Engineer: Which surface of the target does this minibinder cover? The target is an NAD(P)-binding protein from Agaricomycetes.

Target sequence: MGLLYSLWTESFPPSSHFSAGDIPDLAGKVVIVTGANTGIGRATAKELLEHNAKVYIASRNADKAVEAIKELKTETGKDAIFLCLDLADLTSVKSAAEEFLGKEKELHILFNNAGVMFPPINQLTAQGYDLTFGTNVLGHFYFTELLIPALLAGAKSSPDKKARVVNTSSSMSLLARSIDFSTLSDGRARKKKGQTMLYCQSKLGNVLFANELARRFGDEGIISTSLNPGNINSELKRNLSRIEARLLELILYTPAYGAITQLWAGTSSEGIALNGKYLIPWARIGAGNKVGLDSVLAGELWKWLEEQVAKV

Starting binder: DEELEKLAEKVKKVYKEYPDDNETAFKKVDELYEESENDKAGVVILALLLGRFLEQYKEAERRAKKR

Analyst: A largely hydrophobic one: the target's N-terminal helix around L4 and W8, and another helix carrying L247 and L250. Target R177 and K193 add positive charge. Every structure and binding effect we discuss is predicted, and none is an experimental measurement.

Engineer: Binder Y15, in helix 1, touches target L4, and loop residue D39 forms a salt bridge with target K193. Before I order Y15F + D39E, does it hurt binding?

Analyst: No, it is predicted to help greatly, and becomes the parent for the next round. Both contacts persist. Losing the hydroxyl may suit the leucine, or the longer acid may reach the lysine more easily.

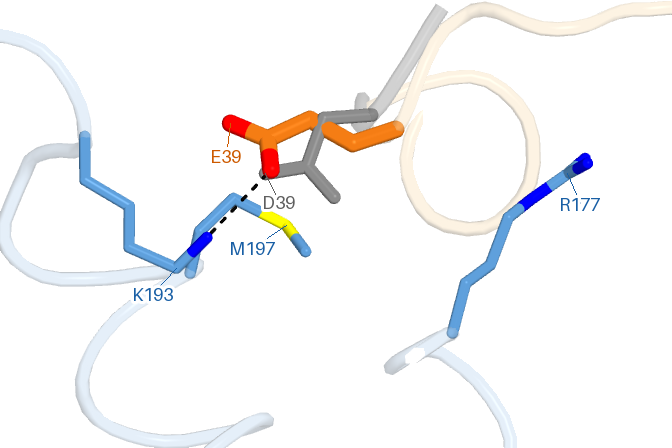
D39E near target R177, K193 and M197, with the old side chain gray, the new one orange and target residues blue. The close-ups each come from a single predicted structure, whose polar contacts are dashed; the text follows the consensus of the predictions, so the two can differ.

Engineer: In helix 2, N22 grazes target W8, while D30 touches target G2 and hydrogen-bonds to the backbone of L3 and L4. Would N22L + D30H be a gain or a loss?

Analyst: A large predicted loss, with no reliable bound arrangement. Aspartate probably caps the target helix by accepting bonds from exposed backbone amides, which histidine may do poorly. N22L could also contribute.

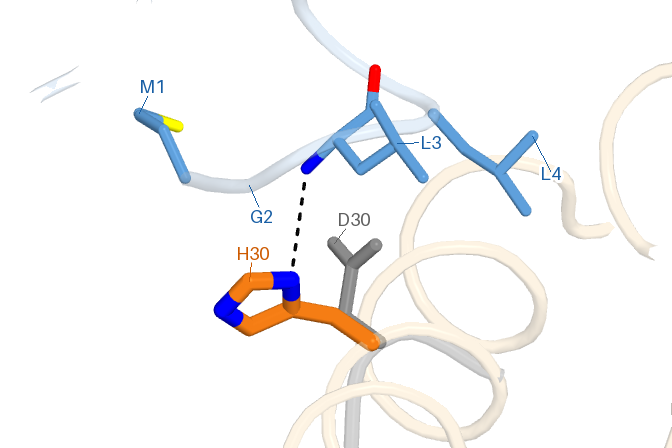
D30H beside target M1, G2, L3 and L4.

Engineer: Evaluate F15L + E39S against the parent, where F15 meets target L4 and E39 pairs with target K193.

Analyst: It probably underperforms badly, and cannot be placed with confidence. A smaller hydrophobe and a missing charge could each matter.

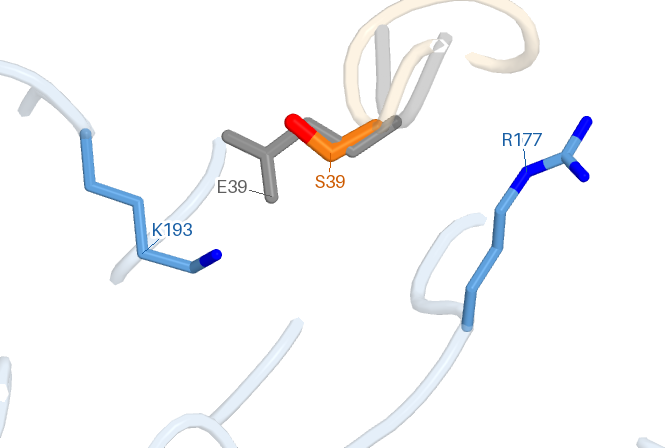
E39S with target R177 and K193.

Engineer: L46, in helix 3, rests against target L7. True or false: L46Y binds less tightly than the parent.

Analyst: False; it is predicted to bind much more tightly, and is carried forward. Tyrosine keeps the L7 contact and hydrogen-bonds to target S11 and S171. Its ring apparently preserves the packing while its hydroxyl reaches polar partners that leucine cannot use.

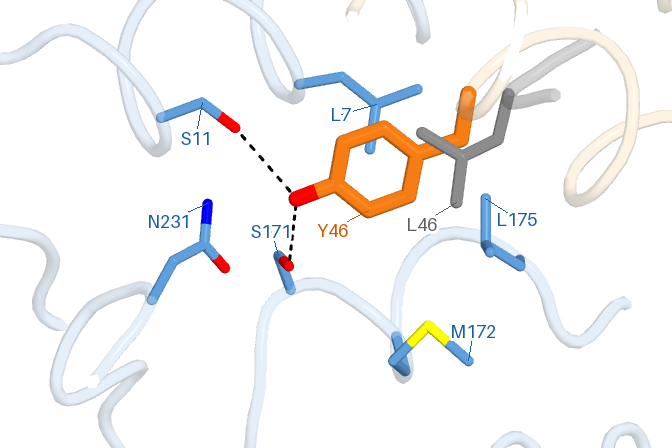
L46Y among target L7, S11, S171, M172, L175 and N231.

Engineer: The backbone of loop residue S36 hydrogen-bonds to target R177, and Y57, in helix 3, lies against target L247 and L250. Before I order S36K + Y57W, does it hurt?

Analyst: Yes, predicted binding suffers severely, and the docking becomes uncertain. Lysine may repel the arginine, or tryptophan may crowd the leucines.

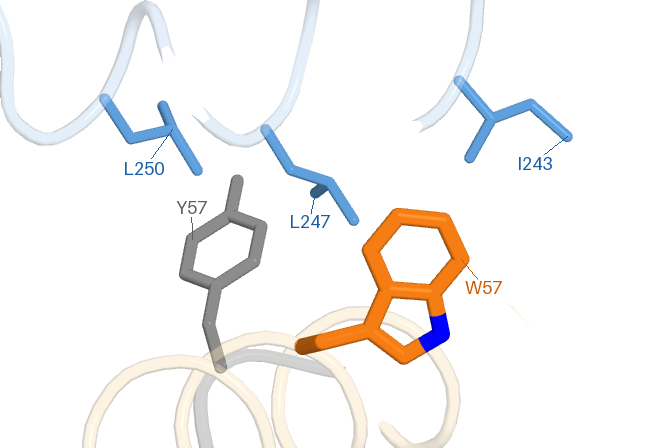
Y57W overlaid on the parent's pose, near target I243, L247 and L250.

Engineer: Y33, in helix 2, touches target L3 and R177 and hydrogen-bonds to the latter. E39 contacts target K193 and M197. Is Y33D + E39L a gain or a loss?

Analyst: A heavy computed loss, without a trustworthy pose. Aspartate's charge might suit arginine, but probably cannot replace the ring's packing, and E39L removes a salt bridge too.

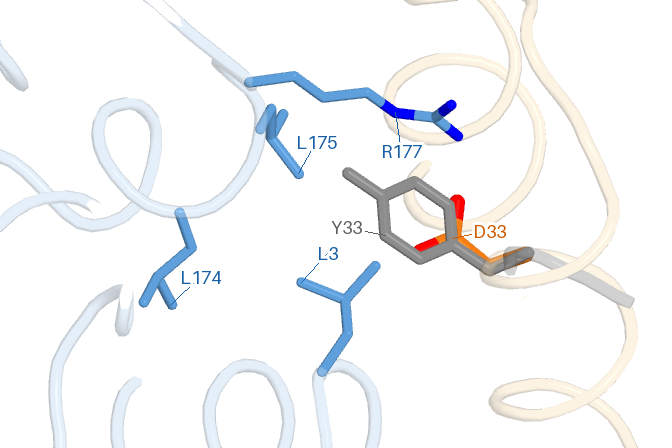
Y33D overlaid on the parent's pose, near target L3, L174, L175 and R177.

Engineer: F26, in helix 2, contacts target L4, Y5 and W8, and D30 holds the start of that target helix. How does F26M + D30L compare with the parent?

Analyst: It probably falls far short, and no dependable complex emerges. Leucine's side chain cannot accept hydrogen bonds and methionine lacks the flat ring, so both are suspects.

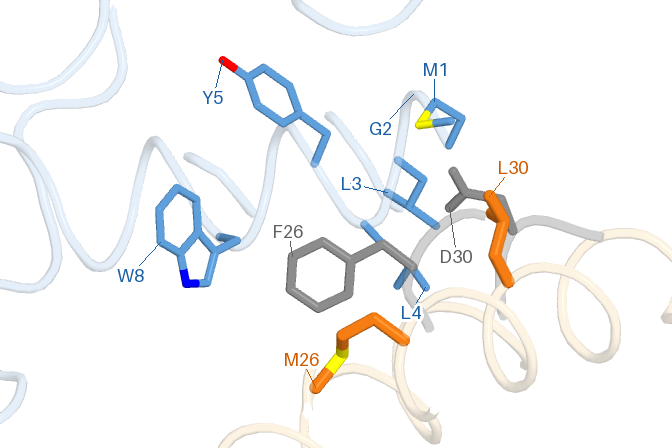
F26M + D30L beside target G2, L3, L4, Y5 and W8.

Engineer: F53, in helix 3, meets target F12 and I251, while D30 bonds to the target backbone. True or false: D30K + F53M binds less tightly.

Analyst: True, much less in the prediction, with its placement unresolved. Lysine likely suits the positive end of a helix poorly, though the share due to F53M is unknown.

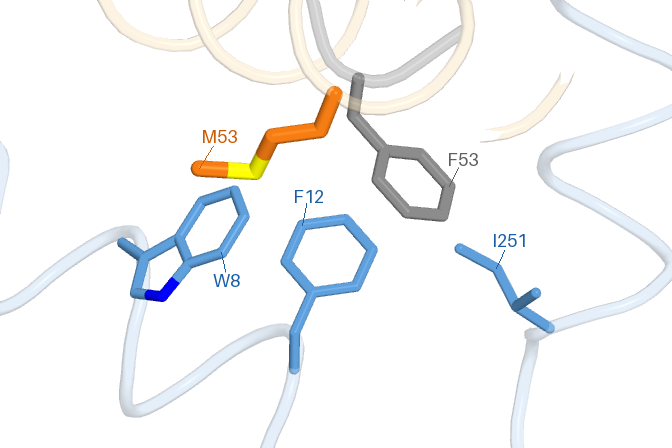
F53M with target W8, F12 and I251.

Engineer: V29, in helix 2, touches target L4. Before V29N goes on the order sheet, does it hurt binding?

Analyst: No, it is predicted to be essentially neutral, so the parent stays. Asparagine still touches L4, as binder D30 now does, suggesting this position need not be hydrophobic.

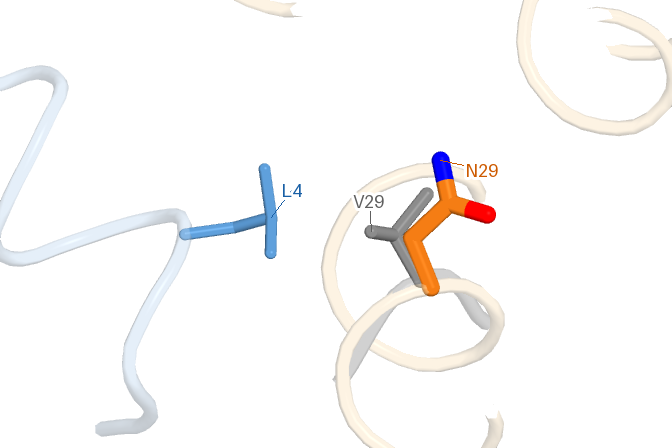
V29N beside target L4.

Engineer: F26 sits against target L4, Y5 and W8, and V43, in helix 3, against target T196. Would F26M + V43L be a gain or a loss?

Analyst: A large modelled loss. Methionine keeps the same partners, and leucine adds target L175 and M197. Target L4 gains binder F15 but loses binder I45. These contacts don't explain a drop so large.

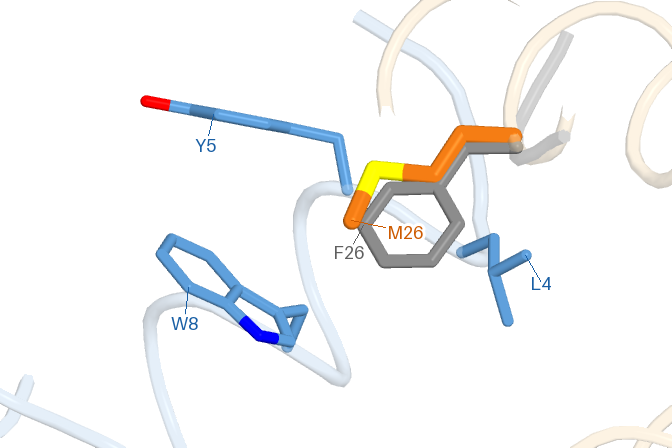
F26M with target L4, Y5 and W8.

Engineer: Evaluate Y57I, which replaces the tyrosine lying on target L247 and L250.

Analyst: It probably matches the parent, and is not kept. Isoleucine touches both leucines, so ordinary hydrophobic contact seems sufficient here.

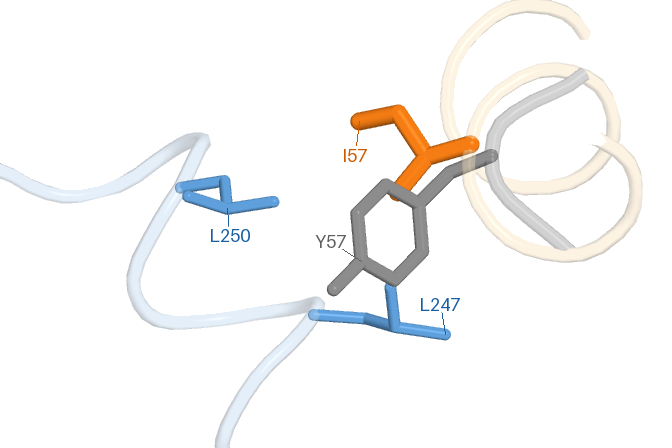
Y57I against target L247 and L250.

Engineer: In helix 3, R52 has no consistent target partner, and F53 touches target F12 and I251. True or false: R52Y + F53K binds less tightly.

Analyst: False; predicted binding is tighter, and this becomes the parent. Y52 meets target W8, and K53 meets target W8 and F12. Binder N22 also settles against W8, and D30 against target L4. The new ring and lysine's hydrocarbon stem may enclose the tryptophan better, but neither mutation can take sole credit.

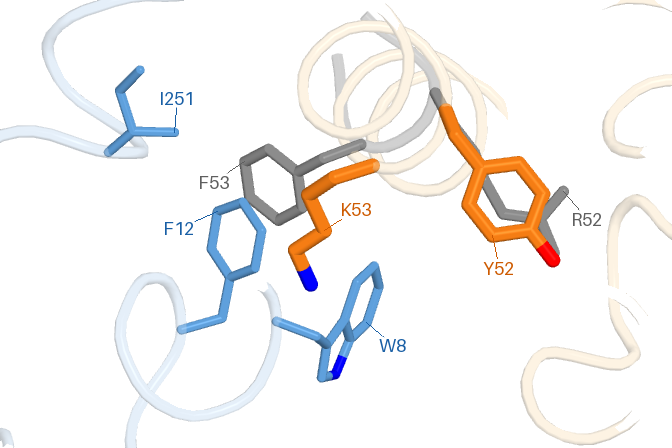
R52Y + F53K with target W8, F12 and I251.

Engineer: V29 still rests on target L4. Before I order V29T, does it hurt?

Analyst: No, expected binding is about the same, and valine stays. Threonine keeps the contact, probably because it has a similar branched shape.

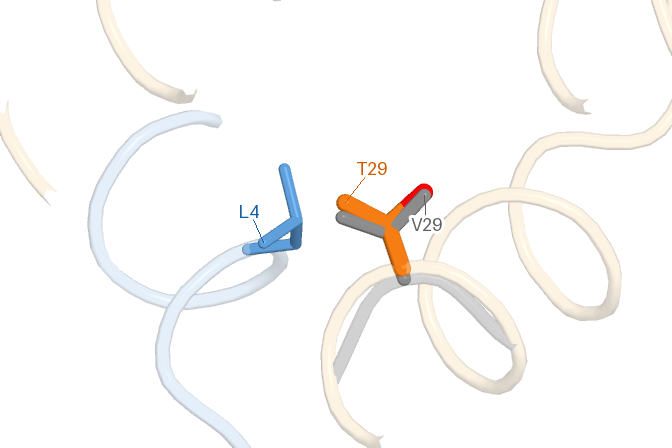
V29T beside target L4.

Engineer: In the loop, E37 brushes target R177, while E39 pairs with target K193 and touches M197. Is E37Q + E39Q a gain or a loss?

Analyst: Neither one, by prediction, so the parent stands. Q37 has no lasting contact, and Q39 only skims target L175, K193 and M197. The salt bridge appears dispensable in this parent, which casts suspicion on F15L and Y33D in the earlier pairs.

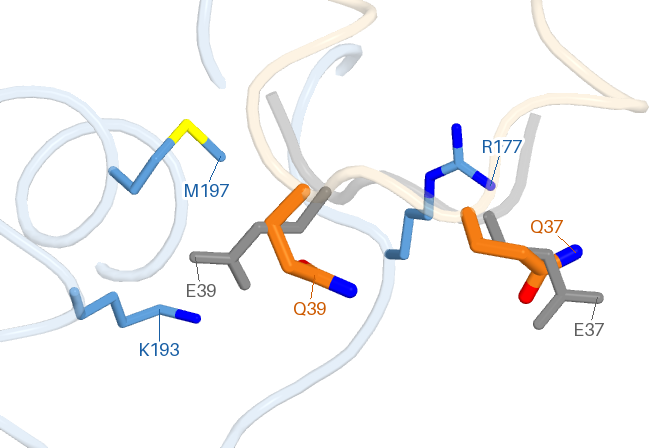
E37Q + E39Q near target R177, K193 and M197.

Engineer: S36 bonds through its backbone to target R177, which E37 lightly touches. How does S36N + E37K compare with the parent?

Analyst: It probably underperforms. Both contacts survive, but binder N22 loses its packing against target W8, as do D30 and I45 against target L4. Positive charge near the arginine may be unfavorable, consistent with the round containing S36K.

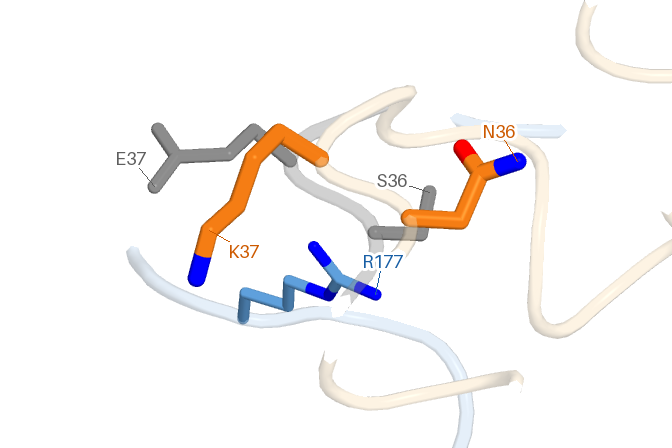
S36N + E37K beside target R177.

Engineer: In helix 3, L50 touches target I251 and L54 touches target L247. True or false: L50A + L54I binds less tightly.

Analyst: True, modelled binding is weaker. Neither replacement holds a steady contact. Binder L49 gains target F12 and binder Q56 gains target W8, but N22, D30 and I45 lose the same packing as in the previous round. Alanine is probably too short, and isoleucine may be unsuitably branched.

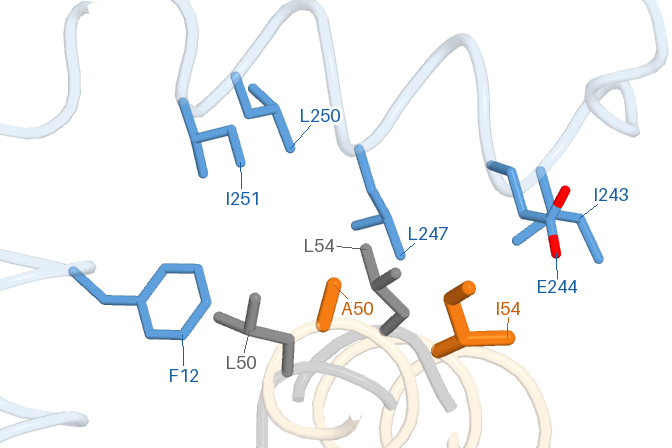
L50A + L54I near target F12, L247, L250 and I251.

Engineer: Which design comes out best overall?

Analyst: The one carrying Y15F + D39E + L46Y + R52Y + F53K. It is predicted to bind far better than the start, with a confidently modelled interface.

Final binder: DEELEKLAEKVKKVFKEYPDDNETAFKKVDELYEESENEKAGVVIYALLLGYKLEQYKEAERRAKKR

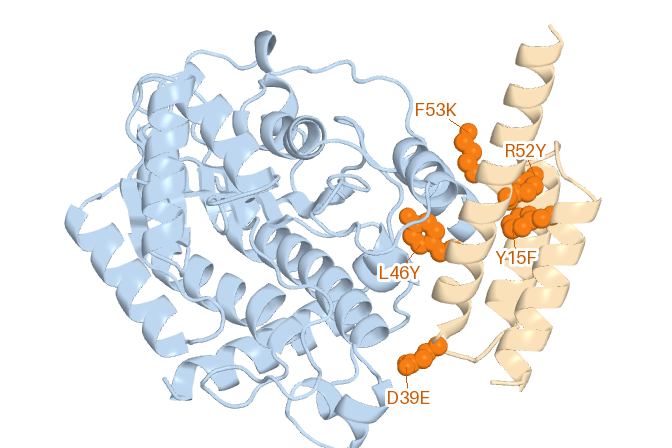
The final complex, with the target pale blue, the binder pale orange and side chains that differ from the start as orange spheres.

Engineer: So what does this target want from a binder?

Analyst: The predictions favor surrounding its N-terminal helix with close packing and well-placed hydrogen bonds. The clearest case is tyrosine at binder position 46, reaching target S11 and S171. Paired mutations also point to aspartate at 30 for the helix cap, aromatic rings at 26 and 33, and Y52 with K53 around target W8. F15 with E39 is favored as a pair, as are leucines at 50 and 54 against target I251 and L247.

There is more freedom at binder position 29, which accepts asparagine or threonine, at 57, which accepts isoleucine, and at 37 and 39, which accept glutamines together. The predictions argue against replacing D30, removing the rings at 15, 26 or 33, shortening L50, or putting lysine in the loop near target R177, though each of those warnings rests on mutations made in pairs.